The binder covers a strongly basic surface of a bacterial ribonuclease P protein component. Lysines and arginines from the target's helices and loops surround a hydrophobic patch, and a stretch of exposed backbone runs alongside. The starting design is an acidic, three-helix minibinder of 75 residues. Every complex described here is a model, and every binding outcome is predicted from those models rather than measured.

Target sequence: MVPAQNRLKGAKEIKLLFEKGRGAFGILCGIKYRKNNLKISRFAFVVGLKVSKSAVKRNTAKRRLREAVRKHIKETKPGLDVAIIAKQAIIEAKFDQIEKDVVGLFKKIGLL

Starting binder sequence: DKEEELYIFLDLLVEQAVDDIVENGDNNYEEIFKKIFEEFKEAFKESGMPFSEKFIKEMYSEYYKYFLEEIKARQ

Predicted starting complex, target first:
């Protein structure tokens, strides 16, 4: 699990992210991100209905995506709110591929 | 695309609500979902995309089912 302080929460904060955030694209997921005014970065994870109609598959992918982020979270720079959005390809991906995609995206946006 | 981003917004609101429900044991599912769906409706209206009551009712029904599935999967 991602630590509680690093969880992006609140409908208002999510709306701001989608209205004013920037995007970046990987192979297995994309991200929306924006600067916050905090001493930490916060993360939200989406494996939506269009990725898979199977709740089991969506939850498996979501858990693996959260774990990939958790492994690197102490190395992330502060000050960003980040939503990580799974693509359909994540369902069949191996964990190492998910982790590589996440790390690549984090480097792209200056989190790592 | 605007439509895809609105779906992602709703998906994220559902995710947060499900996490809160599971952590706190709240069972007011439809009340909670109705509140987050109103946030989606406001964002949808602000986007300027075509809006119909039929479309909104279908979205509500589909996403309420999805919301319940996500809760069940984590219990």
């Amino acid at each position: 699990m991602v630590p509680a302080q690093n969880r992006l929460k609140g409908a208002k904060e999510i709306k701001l992210l989608f209205e004013k955030g920037r995007g970046a694209f990987g192979i297995l997921c994309g991200i929306k991100y924006r600067k916050n005014n905090l001493k930490i970065s916060r993360f939200a994870f989406v494996v939506g209905l269009k990725v898979s109609k199977s709740a089991v598959k969506r939850n498996t992918a979501k858990r693996r995506l959260r774990e990939a982020v958790r492994k690197h979270i102490k190395e992330t720079k502060p000050g960003l709110d980040v939503a990580i959005i799974a693509k359909q390809a994540i369902i069949e991906a191996k964990f190492d591929q998910i982790e590589k995609d996440v790390v690549g995206l984090f480097k792209k946006i200056g989190l790592l | 695309d605007k439509e895809e981003e609105l779906y992602i917004f709703l998906d994220l609101l559902v995710e947060q609500a499900v996490d809160d429900i599971v952590e706190n044991g709240d069972n007011n599912y439809e009340e909670i979902f109705k509140k987050i769906f109103e946030e989606f409706k406001e964002a949808f209206k602000e986007s300027g995309m075509p809006f119909s009551e039929k479309f909104i009712k279908e979205m509500y029904s589909e996403y309420y089912k999805y919301f319940l599935e996500e809760i069940k999967a984590r219990q």

Binder helix 1 lies across the target's I14, F18 and V46. Helix 3 runs past the target's L49, R58 and K62, while helix 2 approaches its K15. Each mutant is made from the best design so far and compared with it.

## Mutant 1: D11E

With D11E in helix 1, computed binding goes up sharply. The original aspartate rests against the target's V46 and G48. Glutamate stays against G48 and forms a hydrogen bond to the backbone of L49, probably because its extra methylene brings the carboxylate within reach. Binder E4 and D20 also gain salt bridges to target K50 and K9, respectively. This mutant becomes the best design so far.

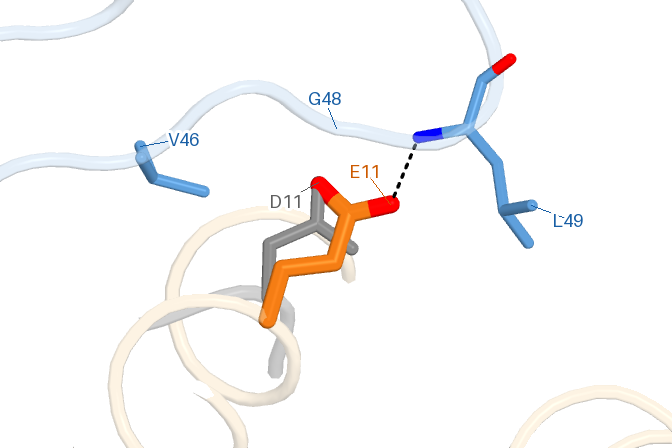
D11E beside target V46, G48 and L49, with the old side chain in gray, the new one in orange and target residues in blue. Dashes in these pictures mark polar contacts in a single prediction; some don't hold up in repeat predictions, and the text doesn't count them.

## Mutant 2: F9N

F9N, also in helix 1, gives a far poorer predicted binder. The phenylalanine lies against the target's I14, K15 and F18. Asparagine still touches I14 and F18 and adds a hydrogen bond to the I14 backbone, but loses K15. A small polar amide is likely a poor replacement for an aromatic ring on this hydrophobic patch, even with the added bond. F9 stays.

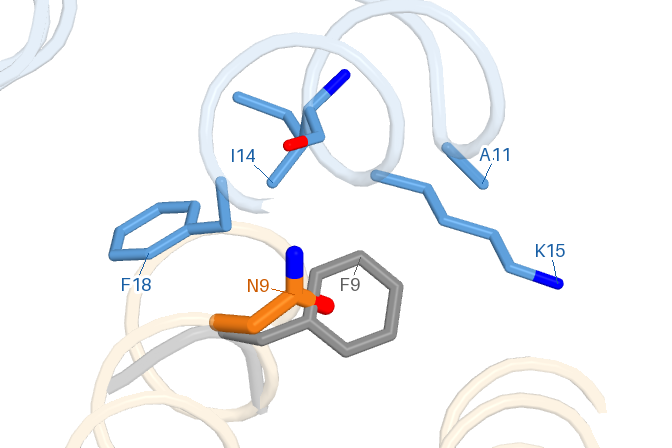
F9N with target A11, I14, K15 and F18.

## Mutant 3: L13A and E46R

Computed binding goes down when L13A in helix 1 is combined with E46R in helix 2. Alanine gives up the leucine's contact with target A11. Arginine loses the glutamate's salt bridge to target K15 and finds no lasting partner, although target E19 is nearby. Either loss could explain the decline, and neither substitution is kept.

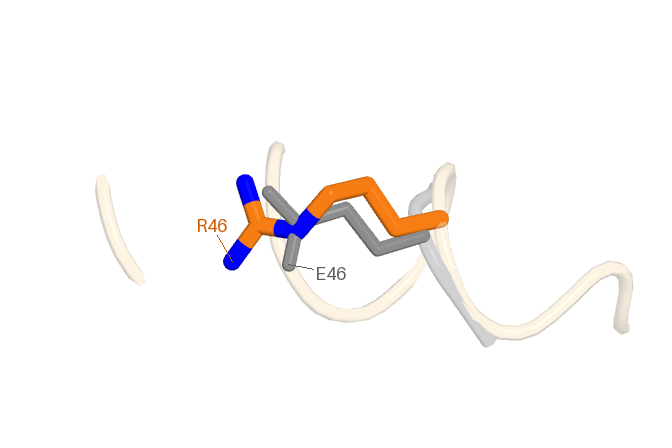
E46R, with the old binder laid onto the new pose and no target residue close enough to be drawn.

## Mutant 4: E15D and Q16N

The helix 1 pair E15D and Q16N leaves computed binding about level. Aspartate keeps the salt bridge to target K62 and also pairs with R66. Asparagine hydrogen-bonds to the backbone of target L8 and K9, where glutamine bonds to L8 and G10, and it no longer touches I14. The shorter side chains seem to trade one set of contacts for a comparable one, and the pair is not adopted.

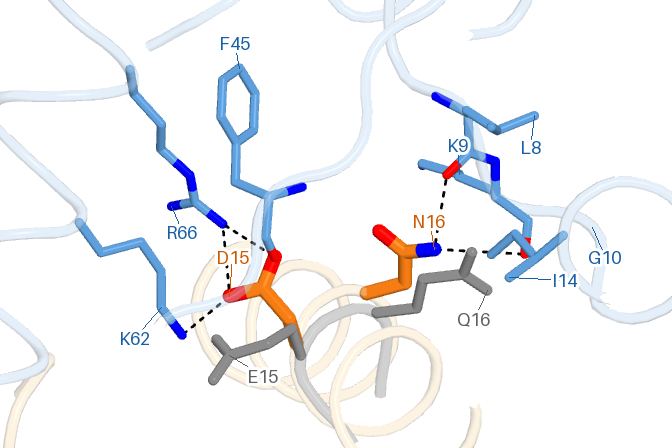
Q16N and E15D with target L8, K9, G10, I14, F45, K62 and R66.

## Mutant 5: E15G and E46D

E15G in helix 1 with E46D in helix 2 makes little difference to computed binding. Glycine only grazes target K62, and the shorter acid at binder position 46 no longer reaches target K15. Both salt bridges are thus lost without evident cost, which suggests that neither is essential, perhaps because exposed charges are nearly as well off in water. The best design so far is unchanged.

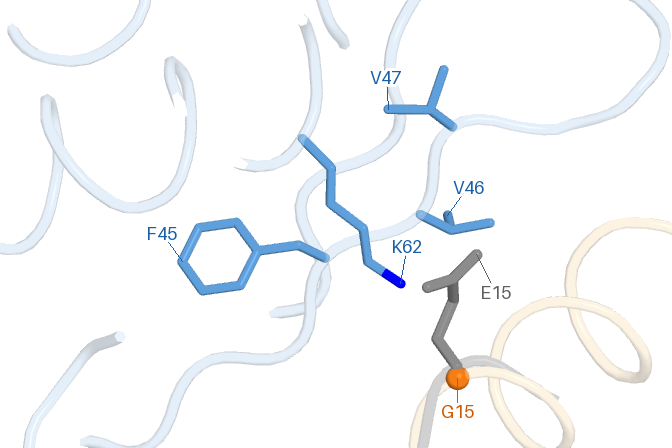
E15G with target F45, V46, V47 and K62.

## Mutant 6: Q16E and A73V

Q16E in helix 1 and A73V in helix 3 together yield a better predicted binder. Glutamate keeps the contact with target K9 and the hydrogen bond to the G10 backbone, while dropping those with L8 and I14. Valine retains the alanine's contacts with target A55 and N59 and extends to V56. Negative charge beside a lysine and broader hydrophobic contact are both plausible contributors, but their effects cannot be separated. Both substitutions are carried forward.

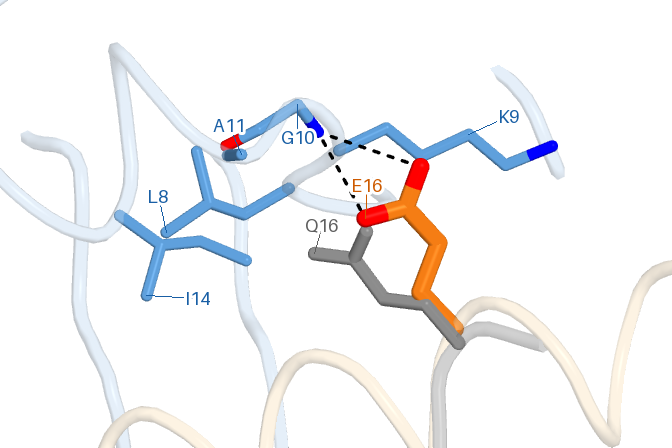
Q16E with target L8, K9, G10, A11 and I14.

## Mutant 7: L13M and V73H

The mutant carrying L13M in helix 1 and V73H in helix 3 is a poorer predicted binder. Methionine touches target A11 just as leucine does. Histidine keeps the valine's contacts with target A55, V56 and N59 and adds a hydrogen bond, involving backbone, with N59. These contacts do not explain the decline. L13 and V73 remain.

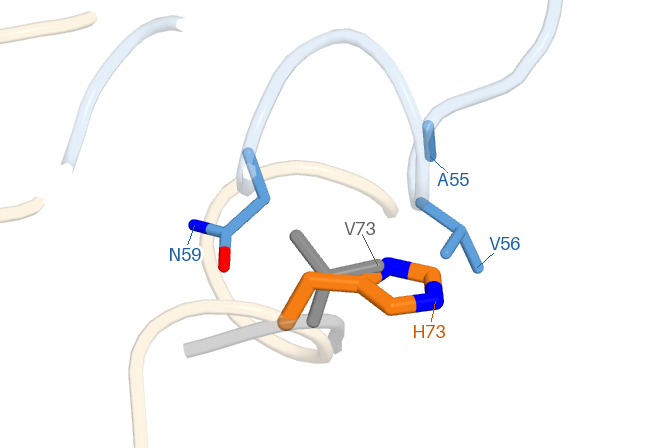
V73H with target A55, V56 and N59.

## Mutant 8: E39V and R74E

Computed binding holds roughly steady with E39V in helix 2 and R74E in helix 3. Valine loses the glutamate's contact with target A11. At binder position 74, an arginine close to the like charges of target K62 and R66 becomes a glutamate that pairs with both and hydrogen-bonds to N59. The charge match looks better, yet the pair brings no net gain and is set aside.

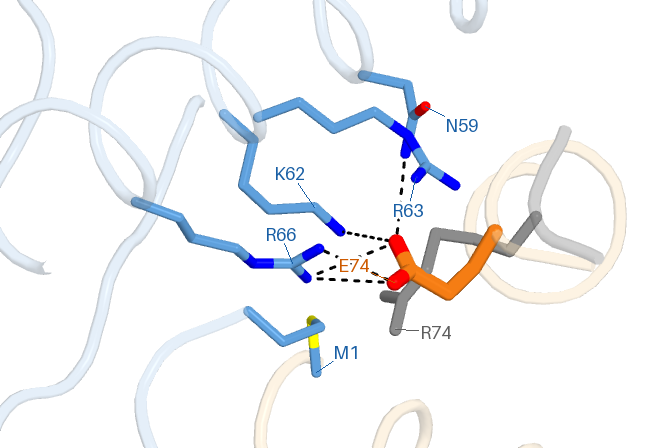
R74E with target M1, N59, K62, R63 and R66.

## Mutant 9: V14I

V14I in helix 1 leaves computed binding essentially unchanged. Neither valine nor isoleucine makes lasting contact with the target, so an extra methyl group here has little opportunity to affect the interface. The binder keeps its valine.

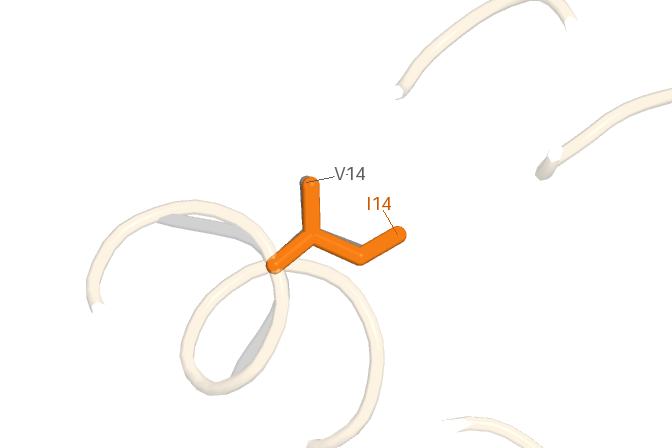
V14I, with no target residue close enough to be drawn.

## Mutant 10: E4R

With E4R, near the start of helix 1, computed binding stays about the same. The glutamate's salt bridge to target K50 disappears, and arginine makes no persistent contact in its place. This peripheral ion pair appears dispensable, which also makes it an unlikely source of the gain with D11E. The substitution is not kept.

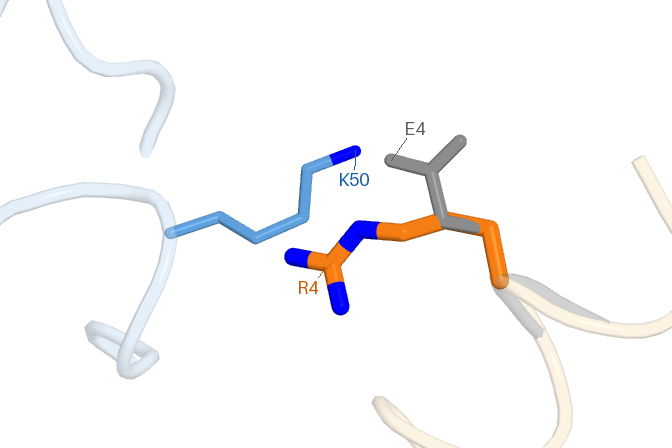
E4R with target K50.

## Mutant 11: E70K

Computed binding goes down steeply with E70K in helix 3. The glutamate forms salt bridges with target R58 and K62, whereas lysine settles against no target residue. Binder L12 also loses contact with target A83. The reversal removes an attraction and places a positive charge in front of a basic helix, so repulsion is a likely part of the cost. The mutant is discarded.

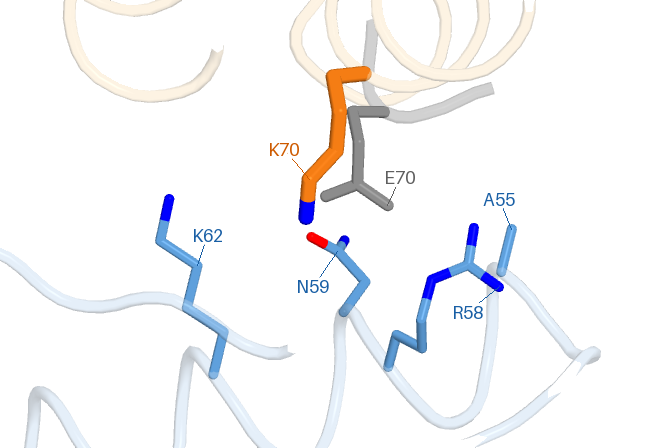
E70K with target A55, R58, N59 and K62.

## Mutant 12: E5W and E11W

Placing E5W and E11W in helix 1 produces a much poorer predicted binder. W5 still touches target F18 and reaches E19, but cannot form the salt bridge to K32. W11 spreads over target V46, G48 and L49, exchanging the hydrogen bond to the L49 backbone for one to V47. Binder F9 meanwhile loses target F18. The bulky rings may unseat the helix, and the loss of negative charge may add to the effect. Both glutamates stay.

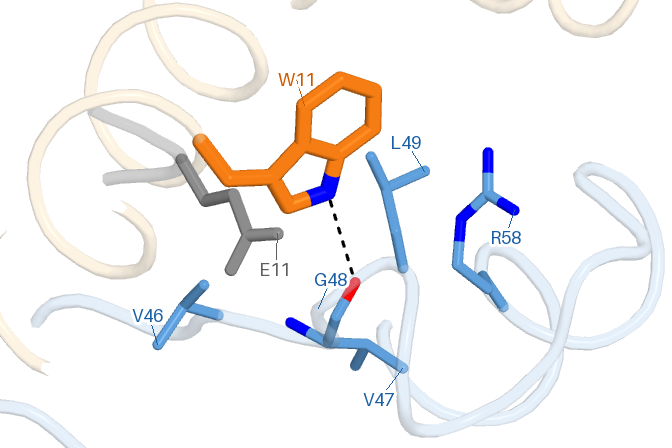
E11W with target V46, V47, G48, L49 and R58.

## Mutant 13: E15D and R74L

E15D in helix 1 with R74L in helix 3 is about as good a predicted binder as the best design so far. Aspartate preserves the salt bridges to target K62 and R66. Leucine removes the positive charge near those residues and only brushes N59. As with R74E, relieving this apparent repulsion brings no visible benefit, and the pair is not retained.

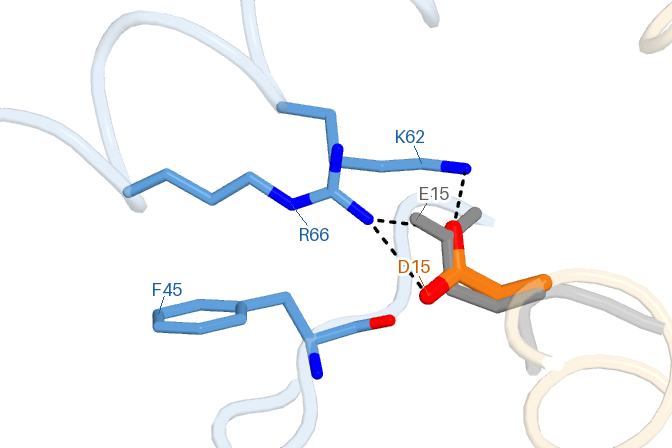
E15D with target F45, K62 and R66.

## Mutant 14: L12A and E70N

Computed binding goes up with L12A in helix 1 and E70N in helix 3. Leucine contacts target I14, F18, A44, V46 and A83, of which alanine keeps only F18. Asparagine replaces the salt bridges to target R58 and K62 with a hydrogen bond to R58.

The gains appear nearby: binder L13 reaches target I14, binder E15 hydrogen-bonds to the V47 backbone, and binder D19 pairs with K62. The smaller alanine may let helix 1 settle more favorably, though neither substitution is tested alone. The result also suggests that E70K suffers more from its positive charge than from losing the acid. Both substitutions enter the best design so far.

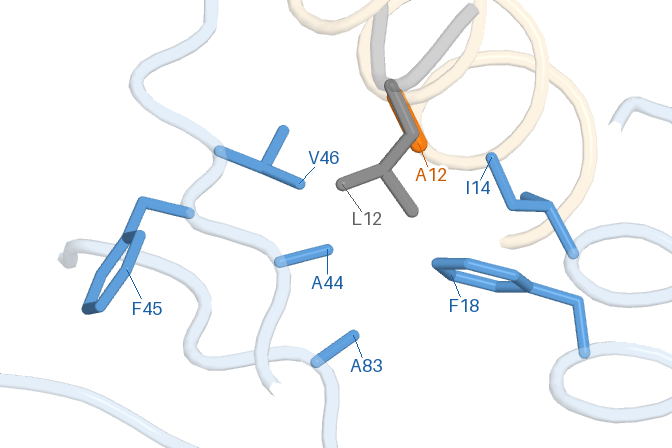
L12A with target I14, F18, A44, F45, V46 and A83.

## Mutant 15: A43S and Y66F

A43S in helix 2 and Y66F in helix 3 leave computed binding much as it was. Serine, like alanine, has only marginal contact with target K15, and it also skims E19. Phenylalanine loses the tyrosine's hydrogen bond to the target V47 backbone but stays against G48, L49 and R58. The ring therefore seems more important than its hydroxyl. Neither change is adopted.

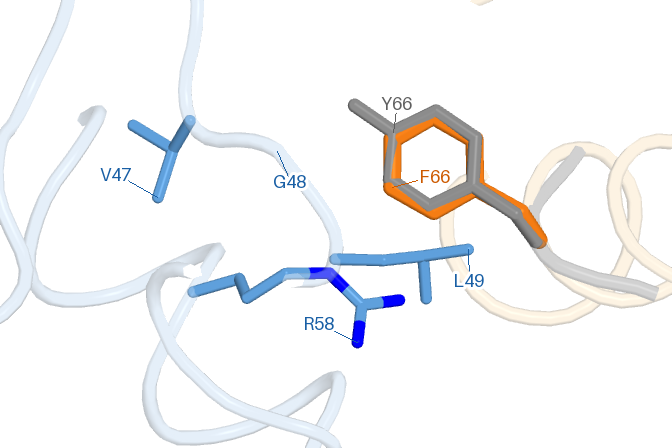
Y66F with target V47, G48, L49 and R58.

## Mutant 16: F9W and E69M

With F9W in helix 1 and E69M in helix 3, computed binding goes down. Tryptophan meets the same target residues as phenylalanine, I14, K15 and F18, but binder A12 loses its contact with F18. Methionine gives up the salt bridge to target R58 and only grazes A55. Crowding by the larger ring, the missing charge or both may be responsible. The pair is dropped.

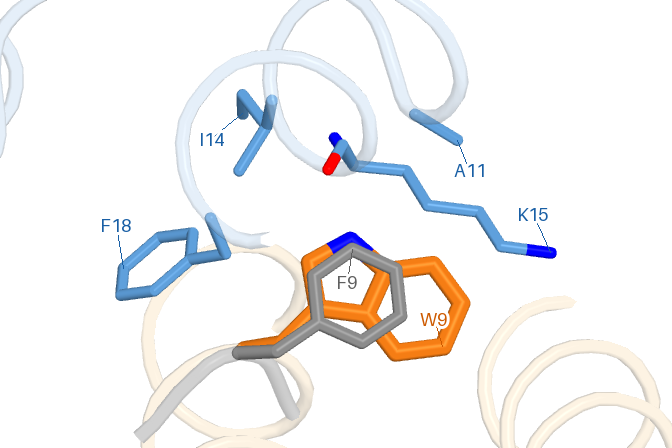
F9W with target A11, I14, K15 and F18.

## Mutant 17: E39F and E69D

E39F in helix 2 with E69D in helix 3 has no clear effect on computed binding. Phenylalanine extends the contact from target A11 to K12 and K15. Aspartate lies marginally against target A55 and R58, without the glutamate's salt bridge. The changes may offset each other, or both may matter little. The best design so far stands.

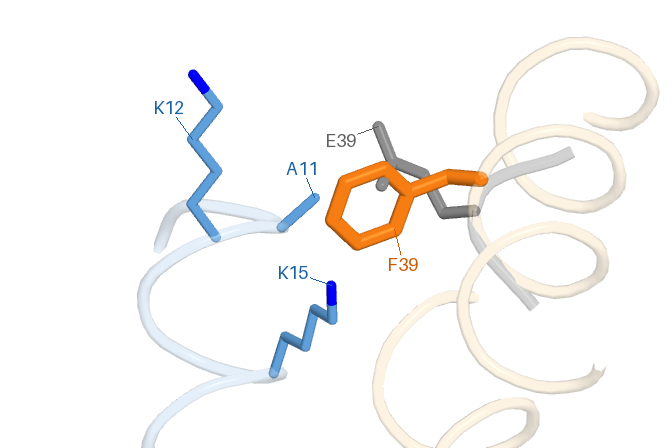
E39F with target A11, K12 and K15.

## Mutant 18: F9R and E11R

F9R and E11R in helix 1 make a far poorer predicted binder. The mutant cannot be placed reliably on the target, so its contacts are unknown. It lacks both the ring that covers target I14, K15 and F18 and the carboxylate that bonds to the L49 backbone. The added positive charges probably also clash with the basic surface. Neither is kept.

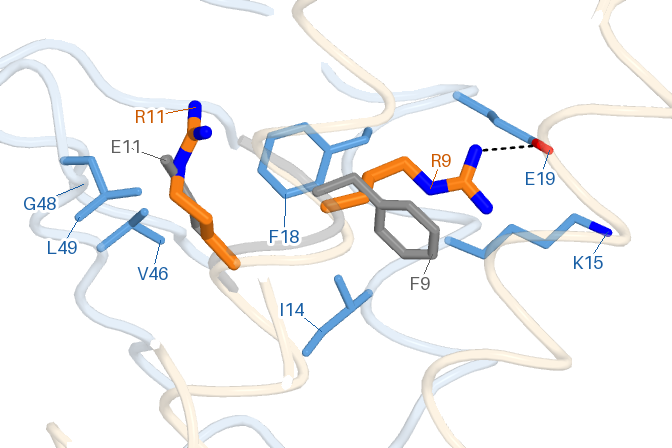
F9R and E11R with target I14, K15, F18, E19, V46, G48 and L49.

## The resulting design

The best design overall is mutant 14, which carries D11E, L12A, Q16E, E70N and A73V. It is a far better predicted binder than the starting design, and its interface is modeled with confidence.

Final binder sequence: DKEEELYIFLEALVEEAVDDIVENGDNNYEEIFKKIFEEFKEAFKESGMPFSEKFIKEMYSEYYKYFLENIKVRQ

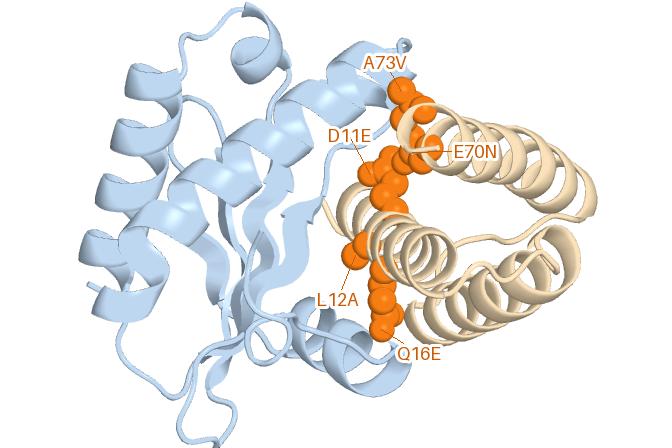
The whole final complex, with the target in pale blue, the binder in pale orange and the side chains that differ from the start as orange spheres.

## What the predictions favor

The clearest preferences lie in binder helix 1. The predictions favor phenylalanine at position 9, against target I14, K15 and F18, and glutamate at position 11, long enough to bond to the target L49 backbone. Binder I8 and L13 supply further hydrophobic contact, although I8 is never varied. Alanine at position 12 and glutamate at 16 are also favored, each as part of a pair.

In helix 3, the favored design has an aromatic ring at position 66 against target G48, L49 and R58, a neutral asparagine at 70 bonded to R58, and a compact valine at 73 against A55 and V56. The support for the latter two likewise comes from paired substitutions.

An acidic binder face suits this basic target, but individual salt bridges from binder positions 4, 15 and 46 appear expendable, and adding others at 74 shows no benefit. The predictions argue against a small polar residue at position 9 and a positive charge at 70. On evidence from pairs, they also disfavor arginine or tryptophan at 9 and 11. Throughout, a well-fitted side chain appears to count for more than a longer list of contacts.